A tryptophan on a β-strand is the most distinctive residue of this site on a BLUF (sensors of blue light using FAD) family protein from Betaproteobacteria. The binder is a helical miniprotein of 63 residues.

Target sequence: MLVRLIYASRVQPDVGPGDIDQILQVSQANNARDGITGALCYTGSVFLQCLEGGRDQVNAAYHRIVADARHSDPLLLGLREIAQRDFTEWGMGYVGYTAENRALFLKYCPRPEFDPYTMSGASVEALFQALIGVARWKSAR

Starting binder: SDEERAERREEIMREIAREAEEMLQEIKEENGLTDEEVNQMEEAREVIRIAVGMLLHAAALLQ

In silico complex, binder last:
């Protein structure tokens, strides 16, 4: 069974450069085969991630995310069953505060700001689809 | 394949860390600071927070 999970988070203010090294060292020991795809979008230190995959694998990934105390204010915005994926890979995209992007935010948000914490799950999902077309992606070649 | 996707995620994570290190080094040089002094500047702390956030989200998918 395929699901899509969307959540927002911030980062604890007291993280340091040692956390960068620690995360890299821990992640290098793993070779995950969980079949999760999706995207992470961010502007400033506000993050919005969409995960698609099997229900058990996506649920386990979300629990790992909320269990790490370096995340601040994790908020589940939606979890639903899907018939097919929108993402066949995983990527990371920056969303800048251009005039066009502010107009896009206003279409789905109460203000022309990237603020998933004030949005409904339906609005967040629609915004995420629009962000795919405007984000500056680091993912695949 | 799943292996190729995992390798791509790790590659992105290393790029994030490298970019953060480069930005921190640039701030340090522009202001003539020690490593400890630069890490106390708000600009450098913001760079660190963003990098850690990106890495935490990516790393959860490698477990």
């Amino acid at each position: 069974m395929l699901v899509r999970l969307i959540y927002a988070s911030r980062v604890q203010p007291d993280v340091g450069p040692g956390d960068i090294d620690q995360i890299l060292q821990v992640s290098q020991a793993n070779n995950a085969r969980d079949g999760i795809t999706g995207a992470l979008c961010y502007t400033g230190s506000v993050f919005l991630q969409c995960l698609e995959g099997g229900r058990d694998q996506v649920n386990a990934a979300y629990h790992r995310i909320v269990a790490d105390a370096r995340h601040s204010d994790p908020l589940l915005l939606g979890l639903r069953e899907i018939a097919q994926r929108d993402f066949t890979e995983w990527g990371m995209g920056y969303v800048g505060y251009t005039a066009e992007n502010r107009a896009l935010f206003l279409k789905y948000c109460p203000r022309p700001e990237f603020d998933p914490y004030t949005m409904s799950g339906a609005s967040v999902e629609a915004l995420f689809q629009a962000l795919i077309g405007v984000a500056r992606w680091k993912s695949a070649r | 394949s799943d292996e190729e996707r995992a390798e791509r995620r790790e590659e992105i994570m290393r790029e994030i860390a490298r970019e953060a290190e480069e930005m921190l080094q640039e701030i340090k040089e522009e202001n003539g600071l020690t490593d400890e002094e630069v890490n106390q500047m708000e600009e450098a702390r913001e760079v660190i927070r963003i990098a850690v956030g990106m890495l935490l989200h990516a790393a959860a998918l490698l477990q």

Every structure and binding outcome here is computed rather than measured. Each trial changes binder residues in the baseline, meaning the best design so far.

## Trial 1

Problem: How would binding shift if the binder took on Ile48Trp + Val52Leu + Leu61Ile?

Solution: It would likely weaken sharply. In the baseline's third helix, Ile48 and Val52 lie against the target around Val15, while Leu61 meets target Ile36, Leu51 and Trp90. The variant has no reliable pose. All three positions stay hydrophobic, which suggests a problem of shape, though no single change can be blamed.

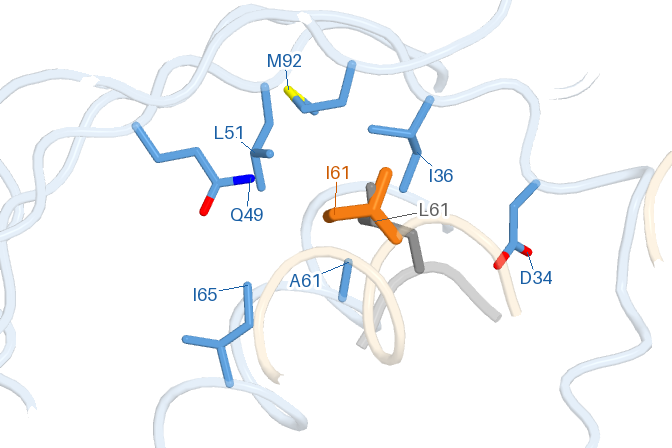
Leu61Ile is shown with the old side chain gray, the new one orange and target residues, including Ile36, Leu51 and Ile65, blue. Throughout, dashed lines are the polar contacts of just the one model drawn; the discussion ignores those that don't recur across predictions.

## Trial 2

Problem: Can the Arg45Phe + Val52Met + Leu61Phe variant out-bind the baseline?

Solution: No, it is predicted to fall far short. Binder Arg45 only grazes target Pro13, but Val52 and Leu61 are already seated against hydrophobic target residues. Larger side chains may crowd those spots, although the variant cannot be placed well enough to tell.

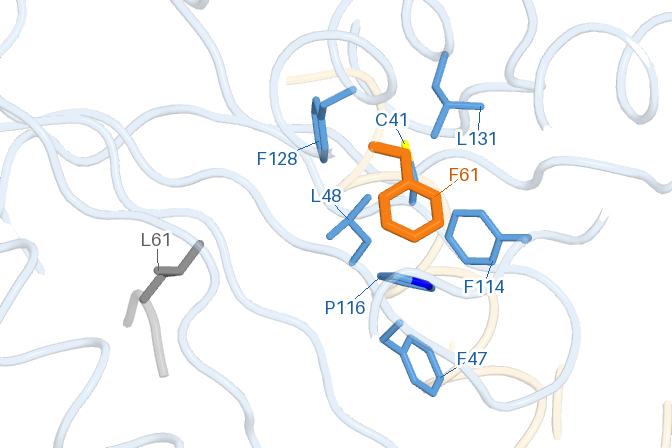
Leu61Phe is laid onto the baseline's pose, with target residues including Phe47, Phe114 and Phe128.

## Trial 3

Problem: Is the Arg14Gln + Leu56Asp variant likely to gain or lose affinity?

Solution: It is likely to lose a great deal. Binder Arg14, in the first helix, makes little contact, whereas Leu56 rests against target Ile23, Arg70 and His71. No dependable pose emerges. Replacing that leucine with a short, charged side chain is the likelier cause, despite the target arginine nearby.

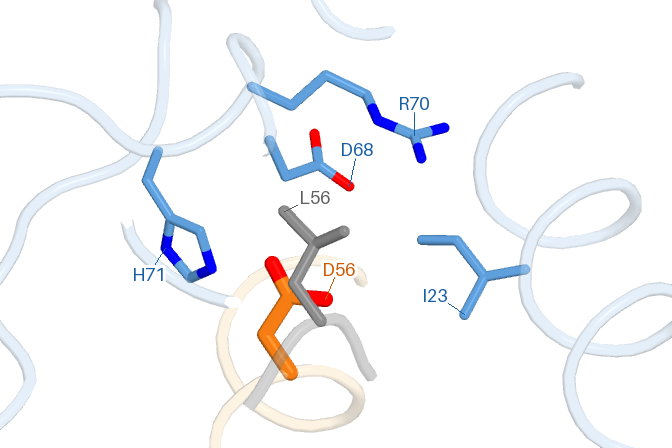
Leu56Asp is overlaid on the baseline's pose, with target Ile23, Asp68, Arg70 and His71.

## Trial 4

Problem: How does Ala51Gly + Leu56Lys + His57Ser change binding?

Solution: It severely erodes predicted binding. In the baseline, Ala51 touches target Ile20, and His57 hydrogen-bonds to target Tyr7 and Ser9 amid Leu40, Phe47 and His71. Serine fills less space, glycine tends to destabilize helices, and lysine puts a charge where Leu56 packs. Any of these could contribute, and the variant's placement is uncertain.

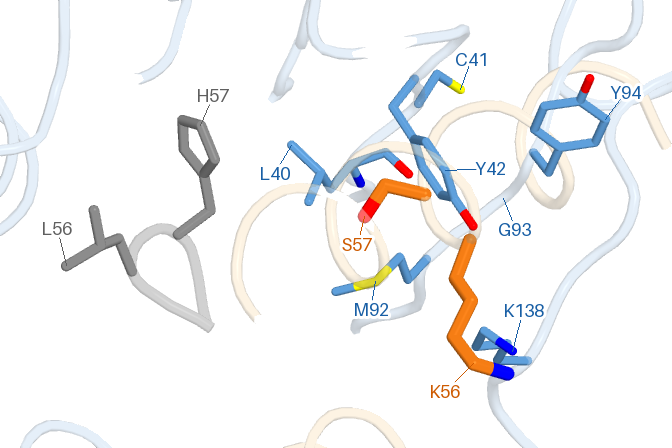
His57Ser + Leu56Lys is laid onto the baseline's pose, with target residues including Leu40, Tyr42 and Met92.

## Trial 5

Problem: How would binding shift with Asp2Asn + Ile12Arg?

Solution: It would probably strengthen greatly, and this variant becomes the baseline. In the first helix, Asp2 leans on target Arg33, while Asn2 only brushes that loop. Arg12 keeps the isoleucine's contact with target Trp90 and also reaches Ser139. Elsewhere, binder Gln63 picks up target Asn30. These modest differences do not clearly explain so large a gain.

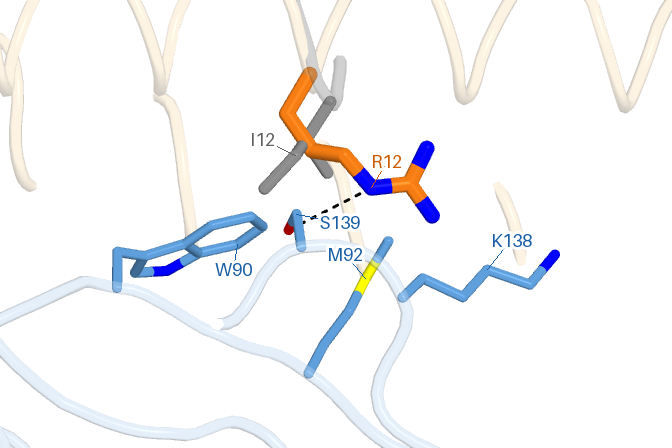
Ile12Arg appears with target Trp90, Met92, Lys138 and Ser139.

## Trial 6

Problem: Can Arg9Ile + Arg12Ile + Glu21Lys out-bind the baseline?

Solution: Yes, it is predicted to, and all three changes carry forward. Binder Glu21 sits near the like charge of target Asp21, and lysine turns that repulsion into a salt bridge. Ile9 gives up a hydrogen bond to the target's Ile36 backbone but stays on Trp90. The restored Ile12 touches target Trp90 and Ala140, so arginine is not essential there. The charge reversal is a plausible cause, though it is not tested alone.

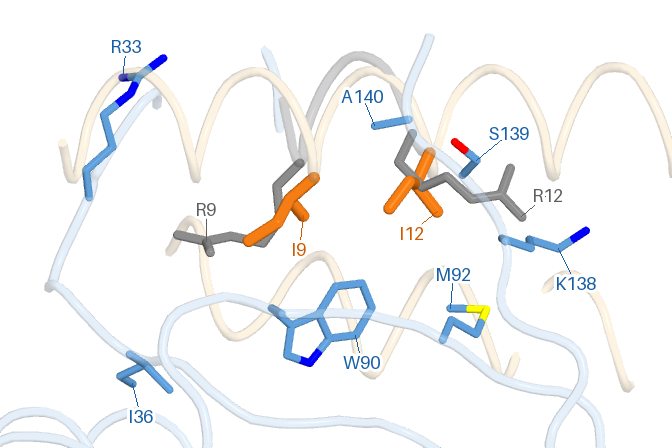
Arg12Ile + Arg9Ile appears with target residues including Ile36, Trp90 and Ala140.

## Trial 7

Problem: Is the Arg45Trp + Met54Phe + Gln63Trp variant predicted to gain or lose affinity?

Solution: It is predicted to suffer a large loss. Trp45 hydrogen-bonds to the target's Pro13 backbone, Phe54 adds target Leu40 to the methionine's partners, and terminal Trp63 adds target Val26. Meanwhile, binder Ile16, Arg49 and Ile50 lose touch with target Lys138, Val15 and Gly44, respectively. The bulky rings may gain their contacts at the expense of the overall fit.

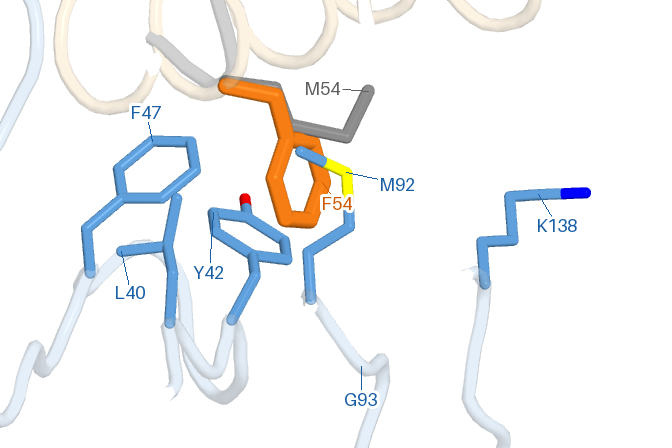
Met54Phe is shown with target residues including Leu40, Tyr42, Phe47 and Met92.

## Trial 8

Problem: Briefly, what does Glu3Tyr + Glu11Tyr + Gly53Tyr do to binding?

Solution: It badly erodes modelled binding. Binder Glu3 touches target Arg33, but neither new tyrosine in the first helix finds a lasting partner. Gly53 skims target Val11 and Phe47, whereas Tyr53 presses on both and hydrogen-bonds to target Ser9 and His71. Binder Asn39 and Ile50 lose contacts, suggesting that the ring props the third helix out of position.

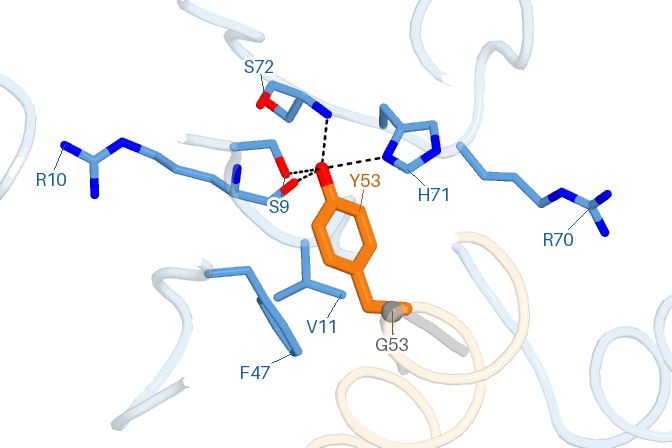
Gly53Tyr is shown with target residues including Ser9, Val11, Phe47 and His71.

## Trial 9

Problem: How would binding respond if the binder took on Glu10Leu + Glu42Pro + Ile50Thr?

Solution: It would probably strengthen, making this the new baseline. Leu10 settles against target Ser27 and Gln28, where glutamate has no stable contact. Thr50 sits more lightly than isoleucine near target Tyr42 and Gly44, and position 42 stays off the interface. Binder Arg45 and Arg49 gain hydrogen bonds to the target backbone at Val15 and Val11. Added packing or a better seated third helix could explain the gain.

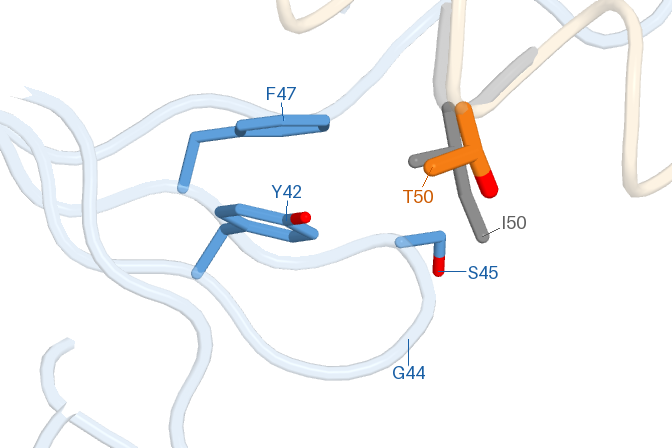
Ile50Thr appears with target Tyr42, Gly44, Ser45 and Phe47.

## Trial 10

Problem: Can the Ile9Met + Glu19Gln + Gly53Met variant beat the baseline?

Solution: No, its computed binding falls far short. Met9 stays on target Trp90, but Gln19 forfeits the salt bridge to target Lys138. Met53 pushes in among target Ser9, Val11, Phe47 and His71, while binder Arg49 loses its hydrogen bond to Val11 and binder Val52 its packing there. Crowding at position 53 is again plausible, alongside the lost charge pair.

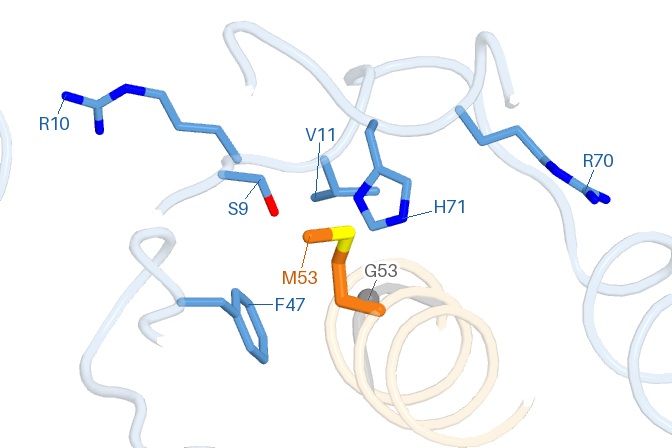
Gly53Met appears with target residues including Ser9, Val11, Phe47 and His71.

## Trial 11

Problem: Is the Met13His + Arg49Trp + Leu55Glu variant likely to gain or lose affinity?

Solution: It is likely to lose heavily. In the baseline, Met13 touches target Ser27, Arg49 bonds to the target's Val11 backbone, and Leu55 covers target Ile20 and Ile23. Burying glutamate against those isoleucines should be costly, but with no trustworthy pose, the other changes remain suspects too.

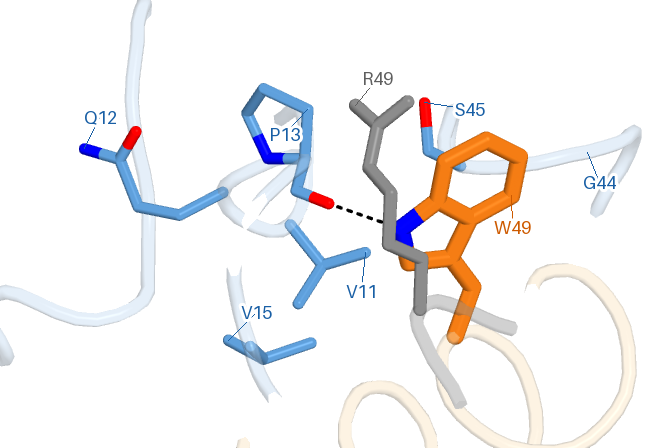
Arg49Trp is shown with target residues including Val11, Pro13 and Val15.

## Trial 12

Problem: In short, how does Arg45Ile + Ile48Phe + Met54Phe affect binding?

Solution: It erodes predicted binding. Ile45 cannot make the arginine's hydrogen bonds to the target backbone at Pro13 and Val15. Phe48 keeps the same partners, and Phe54 adds target Leu40, Phe47 and Tyr94, but binder Arg49 and Val52 lose their hold on target Val11. A looser grip on that loop may outweigh the extra aromatic packing.

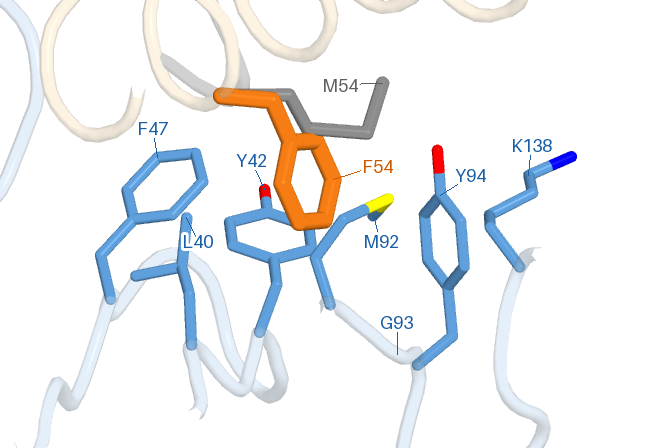
Met54Phe appears with target residues including Leu40, Tyr42, Phe47 and Tyr94.

## Trial 13

Problem: How would binding shift with Ile12Met + Gln63Asn?

Solution: It would probably stay about the same, so the baseline stands. Met12 touches target Trp90 and Ala140 just as isoleucine does. Asn63 keeps the backbone hydrogen bond with target Asn31 and trades a bond to target Arg64 for one to Arg33. Both changes conserve side-chain character, which may explain the tie.

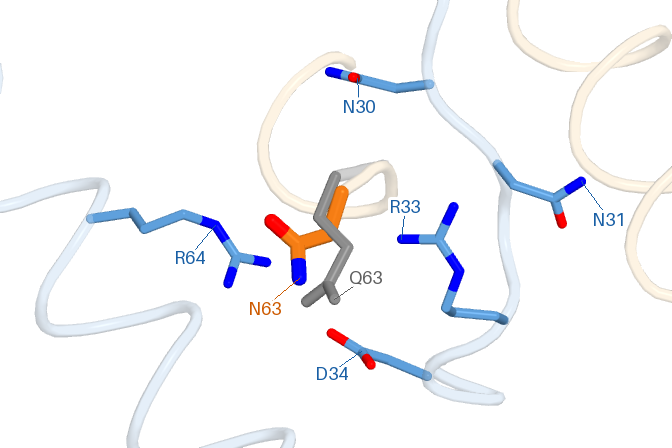
Gln63Asn is shown with target residues including Asn31, Arg33 and Arg64.

## Trial 14

Problem: Can Ala6Leu + Leu55Asp out-bind the baseline?

Solution: No, it is expected to bind far more weakly, and no convincing pose emerges. Leucine adds bulk where binder Ala6 meets target Asn31, and aspartate brings a charge to the position facing target Ile20 and Ile23. Together with trial 11, this suggests that position 55 needs a nonpolar side chain.

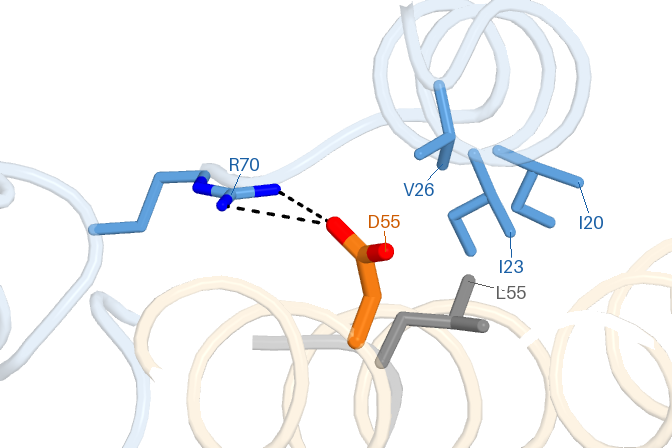
Leu55Asp appears with target Ile20, Ile23, Val26 and Arg70.

## Trial 15

Problem: Is the Leu10Gln + Val38Ser variant likely to gain or lose affinity?

Solution: Likely neither; affinity probably holds, and the baseline stays. Gln10 replaces packing against target Ser27 and Gln28 with hydrogen bonds to the target backbone at Ser27 and Asn30, apparently an even trade. Position 38, in the binder's second helix, has no lasting target contact in either form.

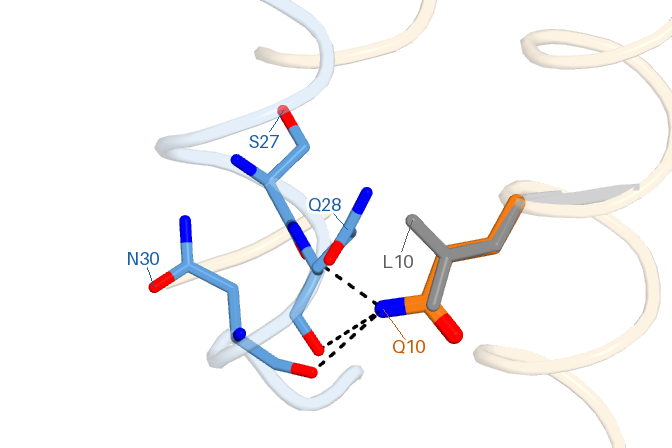
Leu10Gln is shown with target Ser27, Gln28 and Asn30.

## Trial 16

Problem: How does Ala6Arg + Arg8Glu + Lys21Tyr change binding?

Solution: It leaves predicted binding much as it is, and the changes are not kept. Binder positions 8 and 21 lose their salt bridges to target Glu89 and Asp21. However, Tyr21 hydrogen-bonds to that aspartate and touches target Ile20, while Arg6 bonds to the target backbone at Gln28 and Asn30. Gains and losses seem to cancel.

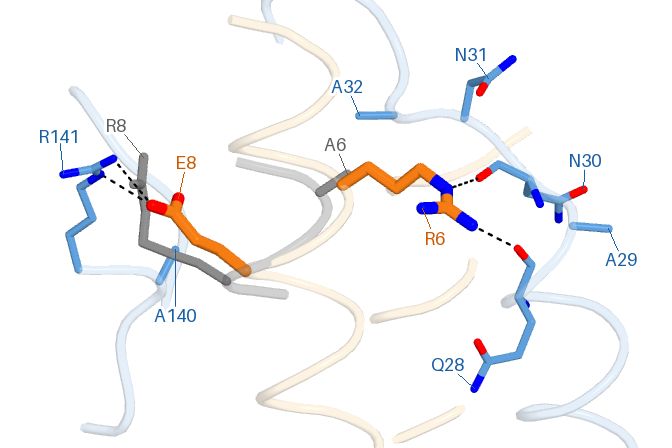
Ala6Arg + Arg8Glu appears with target residues including Gln28, Asn30 and Ala140.

## The overall best design

The best design comes from trial 9 and is predicted to bind far better than the start. It carries Asp2Asn + Arg9Ile + Glu10Leu + Glu21Lys + Glu42Pro + Ile50Thr.

Final binder: SNEERAERILEIMREIAREAKEMLQEIKEENGLTDEEVNQMPEAREVIRTAVGMLLHAAALLQ

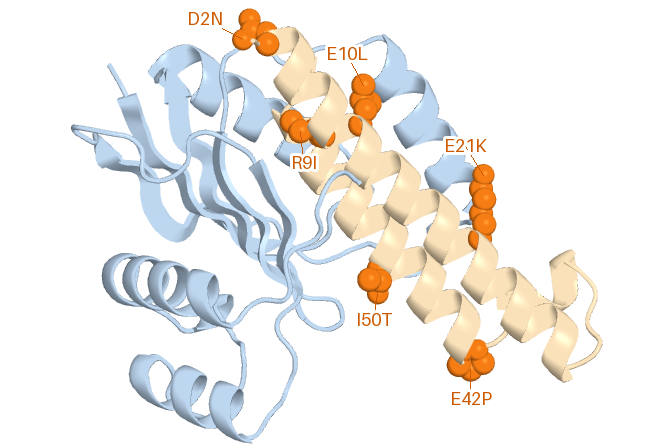
The whole final complex shows the target in pale blue and the binder in pale orange, with side chains that differ from the start as orange spheres.

The predictions favor a closely fitted, mostly aliphatic face on the binder's third helix: Ile48 and Val52 near target Val15, Met54 on target Tyr42 and Met92, Leu55 and Leu56 around target Ile23, and Leu61 against target Ile36 and Trp90. Binder His57 supplies a hydrogen bond to target Ser9, while binder Arg45 and Arg49 hold the backbone of the target loop from Val11 to Val15.

On the first helix, they favor hydrophobic residues at positions 9 and 12 beside target Trp90, Glu19 opposite target Lys138, and a positive charge or hydrogen-bond donor at position 21 opposite target Asp21. Binder positions 10, 12, 38 and 63 tolerate some variety.

Because changes come in groups, these preferences are inferences. The predictions argue against acids at binder position 55, charges at 56, bulk in place of Gly53, and larger aromatic rings along the third helix, even where they add contacts.